Scientist: The target is a NIPSNAP domain-containing protein from a Deltaproteobacteria bacterium: MIFIAFASFPQAHLKEAATAFLSLKTLPPSIQRRGPYFKIEEGSEIEIITFYEFSADYNDKAKKFLESRYKSFADVPNFSVRIEPRMDMQEALLKLQIKQQ

The starting antibody Fv, numbered sequentially along its heavy chain (HC) and light chain (LC), is: VH: DVQLQESGPSLVKPSQTLSLTCSVTGDSVGLRAWSWIRKFPGNRLEYMGYVSKLLTKVYNPSLKSRISITRDTSKNQYYLDLNSVTTEDTATYYCANTNYGYWGQGTLVTVSA VL: DIVLTQSPATLSVTPGNSVSLSCRASQSIRHRLHWYQQKSHESPRLLIKFTTQSMSGIPSRFSGSGSGTDFTLSINSVETEDFGMYFCQQSRKFPYTFGGGTKLEIK

The predicted pose of the binder on its target:
């Protein structure tokens, strides 16, 4: 089980976003981060994807922690984040009732 | 409990500068981003501009050289100056923090000779 | 500028019934659409941010959906306090723009 955080904000507010990043709570050891990964194109907002991995029994706690952590960006004008769950291939096959070895 | 209150003249003559004050209570003006938004007769809303916590300023291009948004952290206020007004600037002016959804009550400003 | 077209202009509903308000953008605004309520002689009240994110204290009967160019505000079981004007606003590209509004009134 993973969460993918999709964030974006206007390029004009890079300074505000960087300041907010420096104030982030440290991730607990139970949550492993991959990224952030940036998409930056002229004339577009800055888009960021970050992956967070954790054990499935930590799912509700991890989401609540990540939501709280992203509140550090609340004062970045027009900052948007959504946190979406994704399952791996084995979990997906089990959900579709398709066995995998 | 955060409250925003607009103040300033209700009548301004053409070519003058419209100056409005937003007084903020229950929060610090230096910690947030702040906007000015106006509503014309006929329910048309226009986002005039905003200033970020770090003083990054973003203004509507239609108002480019006429608009200035400033703040004073010691008074916990922020301001709108709109230069060279015409009758087309007649509107209800709102101060707001659109990130948190805080709005003032609005103040009607009429531009008339 | 991105134009937002709201429909219908006026929507008459009996309390207890459900309604949907439409907002259509002239170009893709992805998820960057917000919904406001404004009652007579009041300031705008932010209901929904980023298409689906309800603000604190907003009744659960309000929900938002859509993406790209087509967006909907749904009100399940309309209450008498819900009558007033509803505006959509985009924040995809500055200047941010508002729709012309939908008036929700008692049938």

Colleague: Every structure and every judgement about binding here comes from a computed prediction of the interface, not from a measurement.

Scientist: What does the first trial, HC p.Leu31Ala + LC p.Arg32Lys + LC p.Lys93Arg, do?

Colleague: Predicted binding is stronger, and all three changes carry forward. LC Arg93 hydrogen-bonds to the backbone of target Gly43, where lysine has no steady contact. LC Lys32 keeps the arginine's salt bridge to target Glu45 and some of its hydrogen bonding to Ser8 and Asn78. HC position 31 only grazes target Asp75 either way. Elsewhere, LC Phe50 gains contact with target Asn78, while HC Ser52 loses target Pro77 and LC Arg92 loses its salt bridge to Glu45. No single change can take the credit.

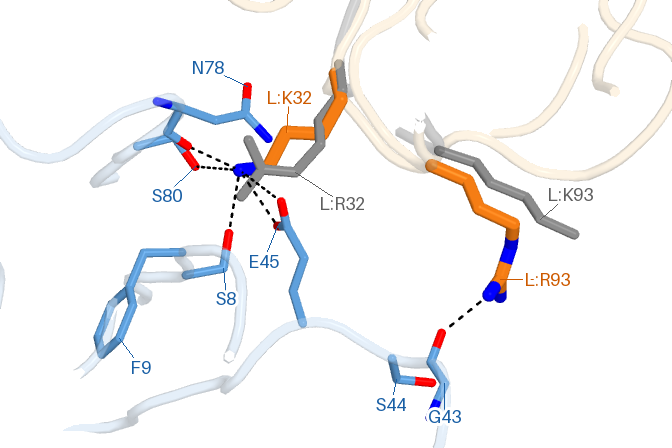
LC p.Arg32Lys + LC p.Lys93Arg, with old side chains gray, new ones orange, and target residues including Ser8, Gly43, Glu45 and Asn78 blue. In every panel, a dashed line is a polar contact in that particular model; the description keeps to bonds found in a majority of the models.

Scientist: What happens when HC p.Tyr100Arg is added?

Colleague: Predicted affinity increases, making this the best design so far. The tyrosine rests against target Asp75 and hydrogen-bonds to it, whereas the arginine forms a salt bridge. HC Asn99 also gains a hydrogen bond to the backbone of target Asn78. A positive partner probably suits the acidic loop residue better than a neutral ring does.

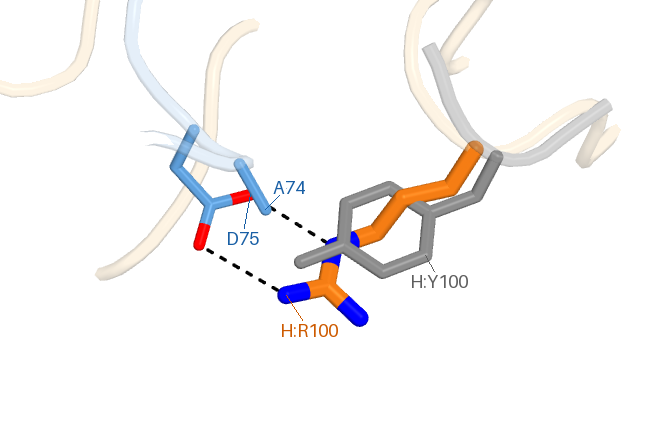
HC p.Tyr100Arg beside target Ala74 and Asp75.

Scientist: How about HC p.Arg32Asp + HC p.Arg100Tyr + LC p.Arg30Asn?

Colleague: The modelled interface deteriorates, so these changes are dropped. Both HC salt bridges to target Asp75 disappear, and HC Asp32 puts a like charge beside it. HC Tyr100 offers hydrogen bonds to Asp75 and the backbone of target Ala74 instead. LC Asn30 hardly reaches target Glu47, which the arginine pairs with. Poorer charge matching is the likely cause, though the individual costs cannot be separated.

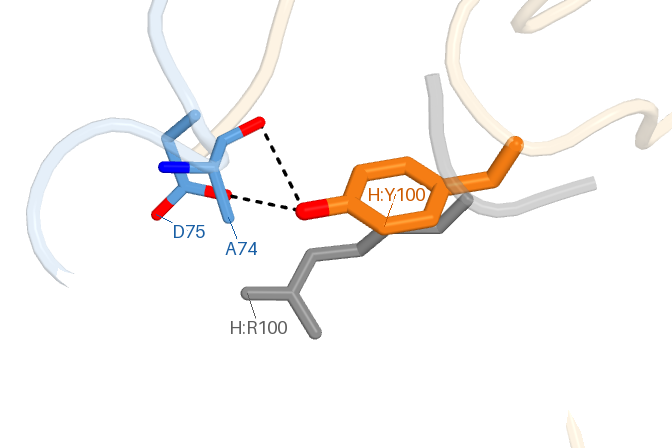
HC p.Arg100Tyr with target Ala74 and Asp75.

Scientist: What comes of LC p.Ser91Phe?

Colleague: It is predicted to be highly damaging, and serine stays. LC Ser91 hydrogen-bonds to target Asn78 through both its backbone and its side chain. The variant has no reliable bound arrangement, so its contacts are unknown. A bulky ring without a hydroxyl plausibly fits this polar spot poorly.

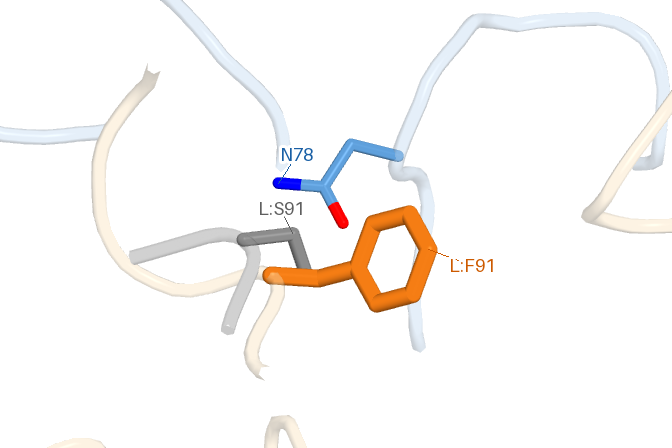
LC p.Ser91Phe next to target Asn78.

Scientist: And LC p.Phe50Ser?

Colleague: Predicted binding is far weaker than for the best design so far. LC Phe50 lies against target Asn78, Phe79 and Ser80, and with serine the antibody cannot be placed with confidence. I infer that so small a side chain cannot replace the ring's broad contact surface.

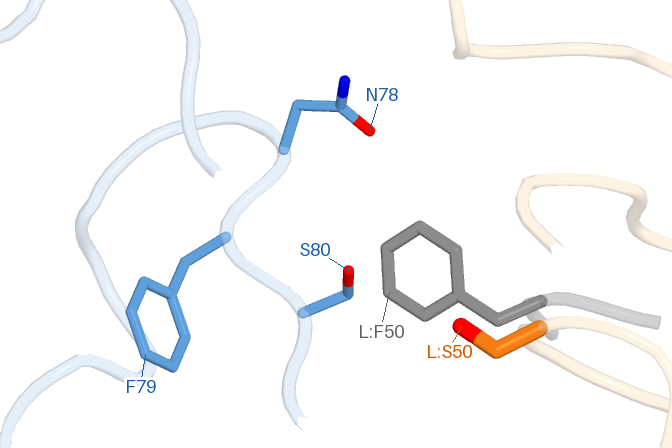
LC p.Phe50Ser with target Asn78, Phe79 and Ser80.

Scientist: How does LC p.Tyr96His fare?

Colleague: Predicted affinity decreases, so tyrosine is retained. In the best design so far it only brushes target Pro10 and Asn78, and histidine makes no lasting contact. The larger ring may help fill the interface, but such light contacts do not fully explain the loss.

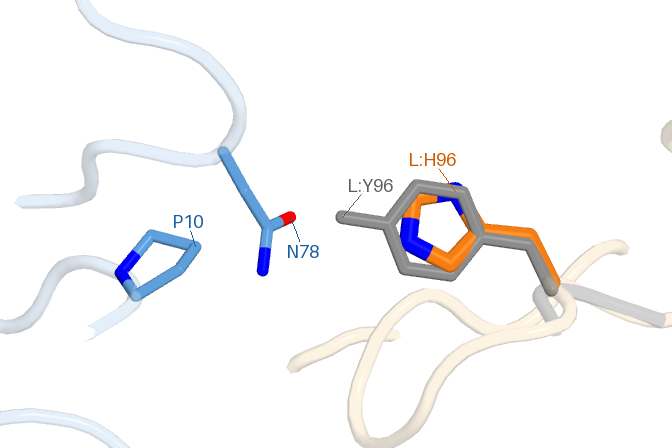
LC p.Tyr96His near target Pro10 and Asn78.

Scientist: What is the effect of HC p.Ser52Gly?

Colleague: The change is predicted to be damaging and is left behind. The serine hydrogen-bonds to Glu16 on a target helix, while glycine has no stable contact. Losing the hydroxyl that serves this carboxylate probably matters, and glycine may also loosen the antibody loop.

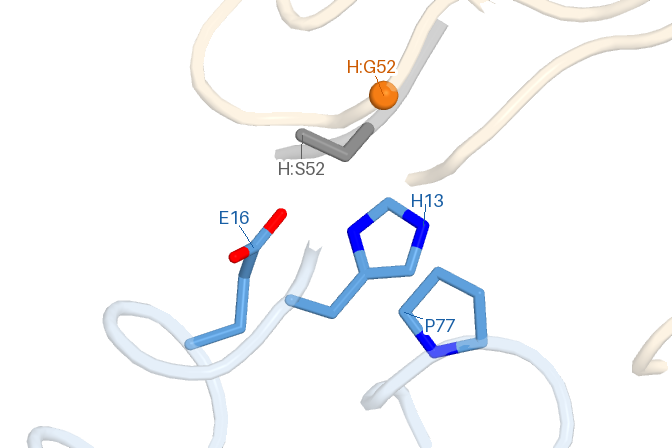
HC p.Ser52Gly with target His13, Glu16 and Pro77.

Scientist: What does LC p.Phe50Leu give?

Colleague: The modelled interface deteriorates sharply, and phenylalanine stays. Its fit against target Asn78, Phe79 and Ser80 gives way to a complex too uncertain to interpret. Leucine is hydrophobic too, so that property alone appears insufficient. A flat ring may lie along this stretch in a way that a branched side chain cannot.

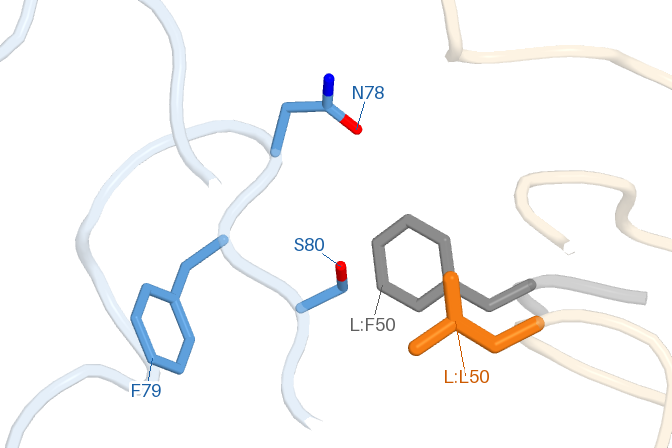
LC p.Phe50Leu beside target Asn78, Phe79 and Ser80.

Scientist: What about HC p.Arg32Asn + HC p.Leu54Val + LC p.Arg92Lys?

Colleague: Predicted affinity decreases greatly, and none of them is kept. HC Asn32 scarcely meets target Asp75, giving up the arginine's packing and salt bridge. HC Val54 still touches target Glu16 but loses the leucine's contact with Lys15. LC position 92 remains marginal near target Glu45. A new hydrogen bond from HC Asn99 to the backbone of target Ala74 does not compensate. The HC losses look the likelier causes, but this trial isolates neither.

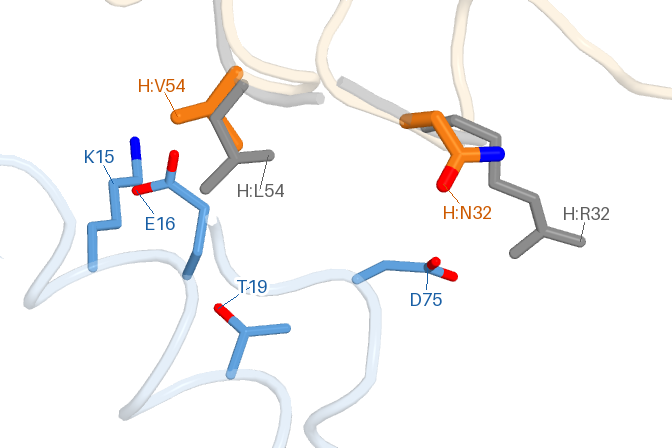
HC p.Arg32Asn + HC p.Leu54Val with target Lys15, Glu16, Thr19 and Asp75.

Scientist: How does HC p.Tyr50Leu + HC p.Asn99Glu + LC p.Ser91Asn compare?

Colleague: The combination is predicted to be tolerated, with about the same binding, so the best design so far stands. HC Leu50 touches target Ala12 in place of the tyrosine's partners, His13 and Pro77. HC Glu99 leans on Pro77 instead of hydrogen-bonding to the target backbone at Val76 and Asn78. LC Asn91 keeps a side-chain hydrogen bond to Asn78 but not the one from its own backbone.

Elsewhere, the backbones of HC Lys53 and Leu54 gain hydrogen bonds to target Glu16, while HC Arg32 lets go of target Asp75 and HC Thr56 of His13. Gains and losses seem to cancel.

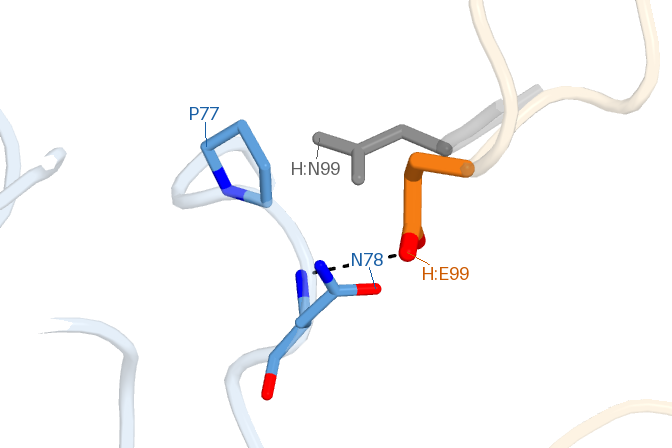
HC p.Asn99Glu near target Pro77 and Asn78, with the old binder laid onto the new pose.

Scientist: What happens with LC p.Phe50Tyr?

Colleague: Predicted binding is much weaker, and the change is discarded. Tyrosine adds only a hydroxyl to the ring that meets target Asn78, Phe79 and Ser80, yet no dependable binding mode emerges. The hydroxyl may lack room or a partner. Together with serine and leucine, this suggests a need for both the shape and the nonpolar tip of phenylalanine.

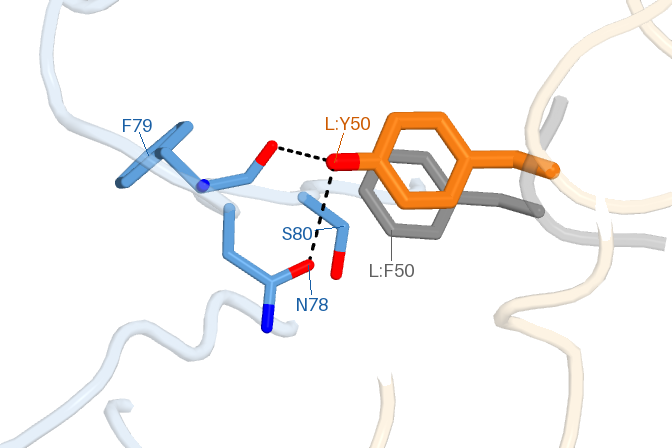
LC p.Phe50Tyr alongside target Asn78, Phe79 and Ser80.

Scientist: And HC p.Tyr50Leu by itself?

Colleague: That is predicted to be advantageous, and it becomes part of the best design so far. Leucine gives up the tyrosine's hydrogen bond and packing with target His13 but stays against Pro77. HC Asn99 now also touches Pro77 and hydrogen-bonds to the backbone of target Ala74. The smaller side chain may let this target loop settle more closely against the heavy chain, outweighing the loss at His13.

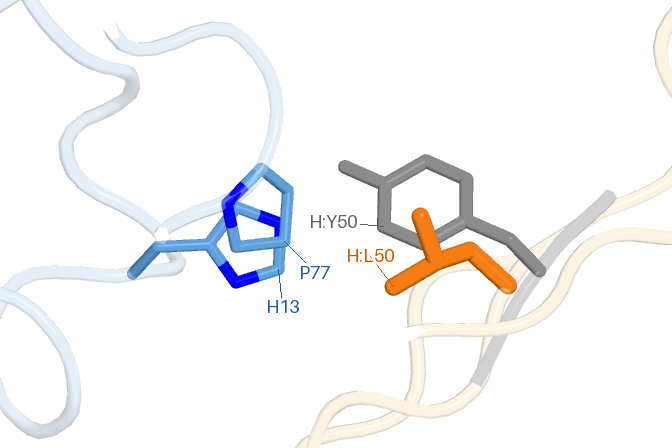
HC p.Tyr50Leu with target His13 and Pro77.

Scientist: Where does LC p.Arg92His lead?

Colleague: Predicted affinity is essentially unchanged, and arginine remains. It only skims target Ser44, Glu45 and Glu47, and histidine similarly skims Glu45. With no salt bridge here in the best design so far, there is apparently little to lose. HC Ala33 gains contact with target Pro77, without evident net benefit.

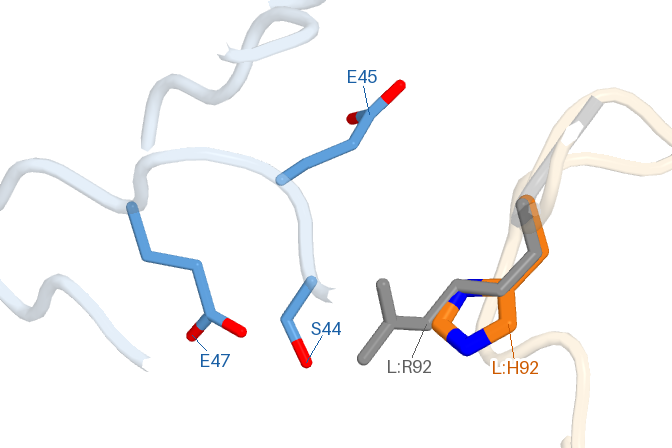
LC p.Arg92His near target Ser44, Glu45 and Glu47.

Scientist: What does HC p.Leu54Arg do?

Colleague: Predicted binding is weaker, so leucine is kept. Both side chains lie against target Lys15 and Glu16. Arginine adds a hydrogen bond to target Thr19, but the bond from the antibody backbone to Lys15 goes. Target Pro77 also exchanges contact with HC Asn99 for contact with HC Ala33. Those shifts, or a positive charge near Lys15, may cost more than the new bond returns.

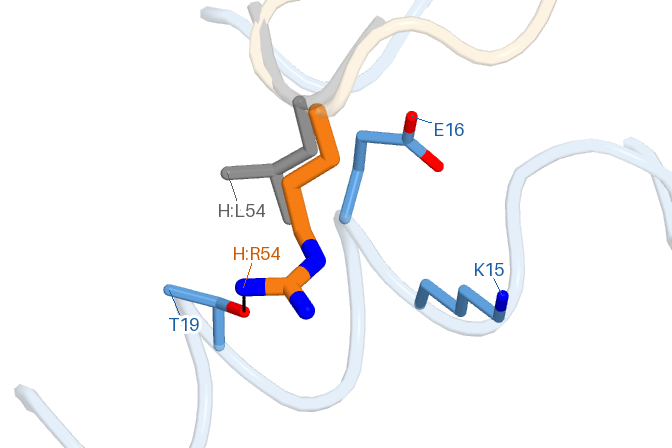
HC p.Leu54Arg beside target Lys15, Glu16 and Thr19.

Scientist: How does the trial of LC p.Lys32Glu + LC p.Phe50Tyr + LC p.Arg93Ile turn out?

Colleague: The modelled interface deteriorates severely, and the set is rejected. No trustworthy placement is available to show the new contacts. Glutamate puts a negative charge where LC Lys32 pairs with target Glu45, and an isoleucine side chain cannot make LC Arg93's hydrogen bond to target Gly43. However, LC p.Phe50Tyr alone is already predicted to be very damaging, so the cost of the other two is unknown.

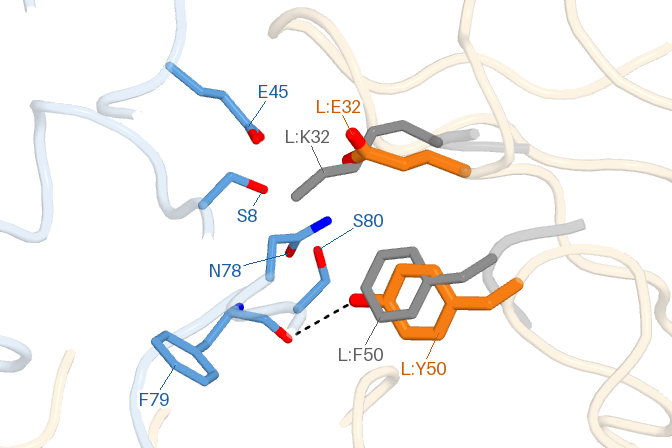
LC p.Lys32Glu + LC p.Phe50Tyr with target Ser8, Glu45, Asn78, Phe79 and Ser80.

Scientist: What about HC p.Ala33Ile?

Colleague: Predicted affinity decreases steeply, so alanine stays. It makes only glancing contact with target Asp75 and Pro77, whereas isoleucine presses against both. Meanwhile, HC Leu50 and Asn99 lose their packing with Pro77. The extra bulk probably wedges the target loop away from those partners.

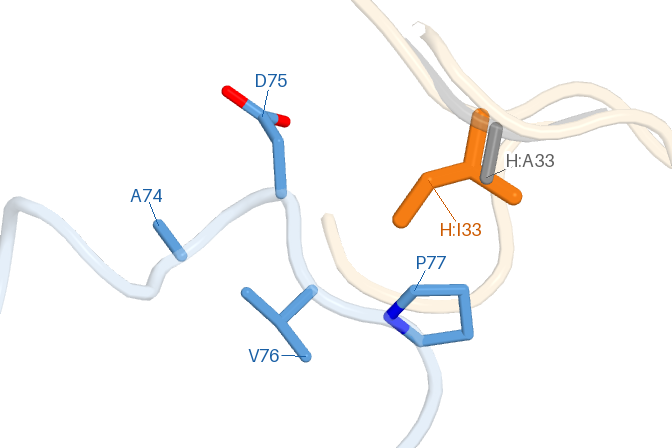
HC p.Ala33Ile with target Ala74, Asp75, Val76 and Pro77.

Scientist: And HC p.Arg32Gly + LC p.Phe50Ser + LC p.Tyr96Thr?

Colleague: Together they are predicted to be strongly damaging and are not adopted. They remove the arginine that pairs with target Asp75, the ring along target Asn78 to Ser80, and the tyrosine near target Pro10. The resulting complex is too uncertain to describe. LC p.Phe50Ser could account for this alone, given its earlier trial.

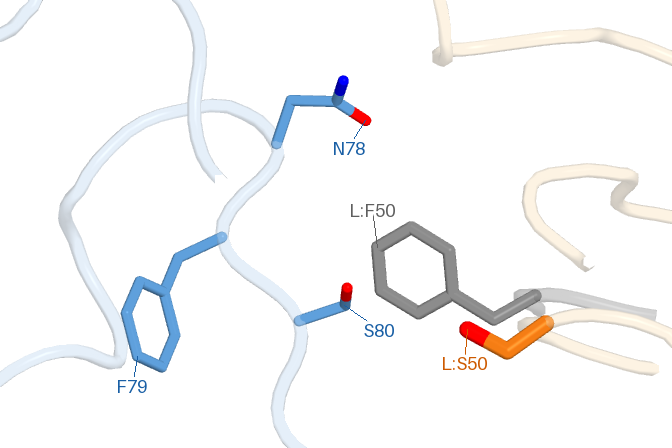
LC p.Phe50Ser near target Asn78, Phe79 and Ser80, with the variant laid onto the earlier design's pose.

Scientist: Which design is best overall?

Colleague: It is the one carrying HC p.Leu31Ala + HC p.Tyr50Leu + HC p.Tyr100Arg + LC p.Arg32Lys + LC p.Lys93Arg. Its interface is modelled with confidence, and its predicted binding is far stronger than that of the start. Its sequence is: VH: DVQLQESGPSLVKPSQTLSLTCSVTGDSVGARAWSWIRKFPGNRLEYMGLVSKLLTKVYNPSLKSRISITRDTSKNQYYLDLNSVTTEDTATYYCANTNRGYWGQGTLVTVSA VL: DIVLTQSPATLSVTPGNSVSLSCRASQSIRHKLHWYQQKSHESPRLLIKFTTQSMSGIPSRFSGSGSGTDFTLSINSVETEDFGMYFCQQSRRFPYTFGGGTKLEIK

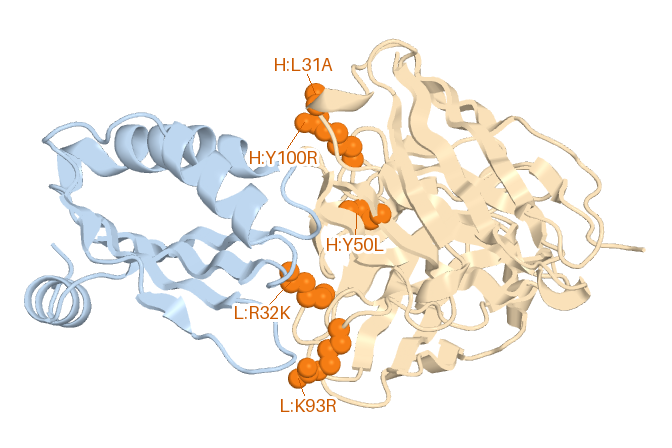
The whole final complex, with the target pale blue, the binder pale orange and side chains that differ from the start as orange spheres.

Scientist: So what does this target want from a binder?

Colleague: The predictions favor a close fit around the target stretch from Ala74 to Ser80. That means phenylalanine at LC 50, a compact hydrogen-bonding residue such as serine at LC 91, and leucine at HC 50 with a small alanine at HC 33 around target Pro77. HC Asn99 hydrogen-bonds along the backbone of that loop.

They also favor positive side chains facing the target's acids: arginines at HC 32 and HC 100 for Asp75, lysine at LC 32 for Glu45, and arginine at LC 30 for Glu47, although only HC 100 is tested alone. At the target helix, they prefer HC Ser52 bonding to Glu16 and HC Leu54 lying against Lys15 and Glu16. LC Tyr96 is worth keeping despite its light contact, while LC 92 accepts histidine.

They argue against replacing LC Phe50, even conservatively, against bulky residues at HC 33 or LC 91, and against arginine at HC 54. Less directly, they warn against setting acidic side chains opposite target Asp75 or Glu45.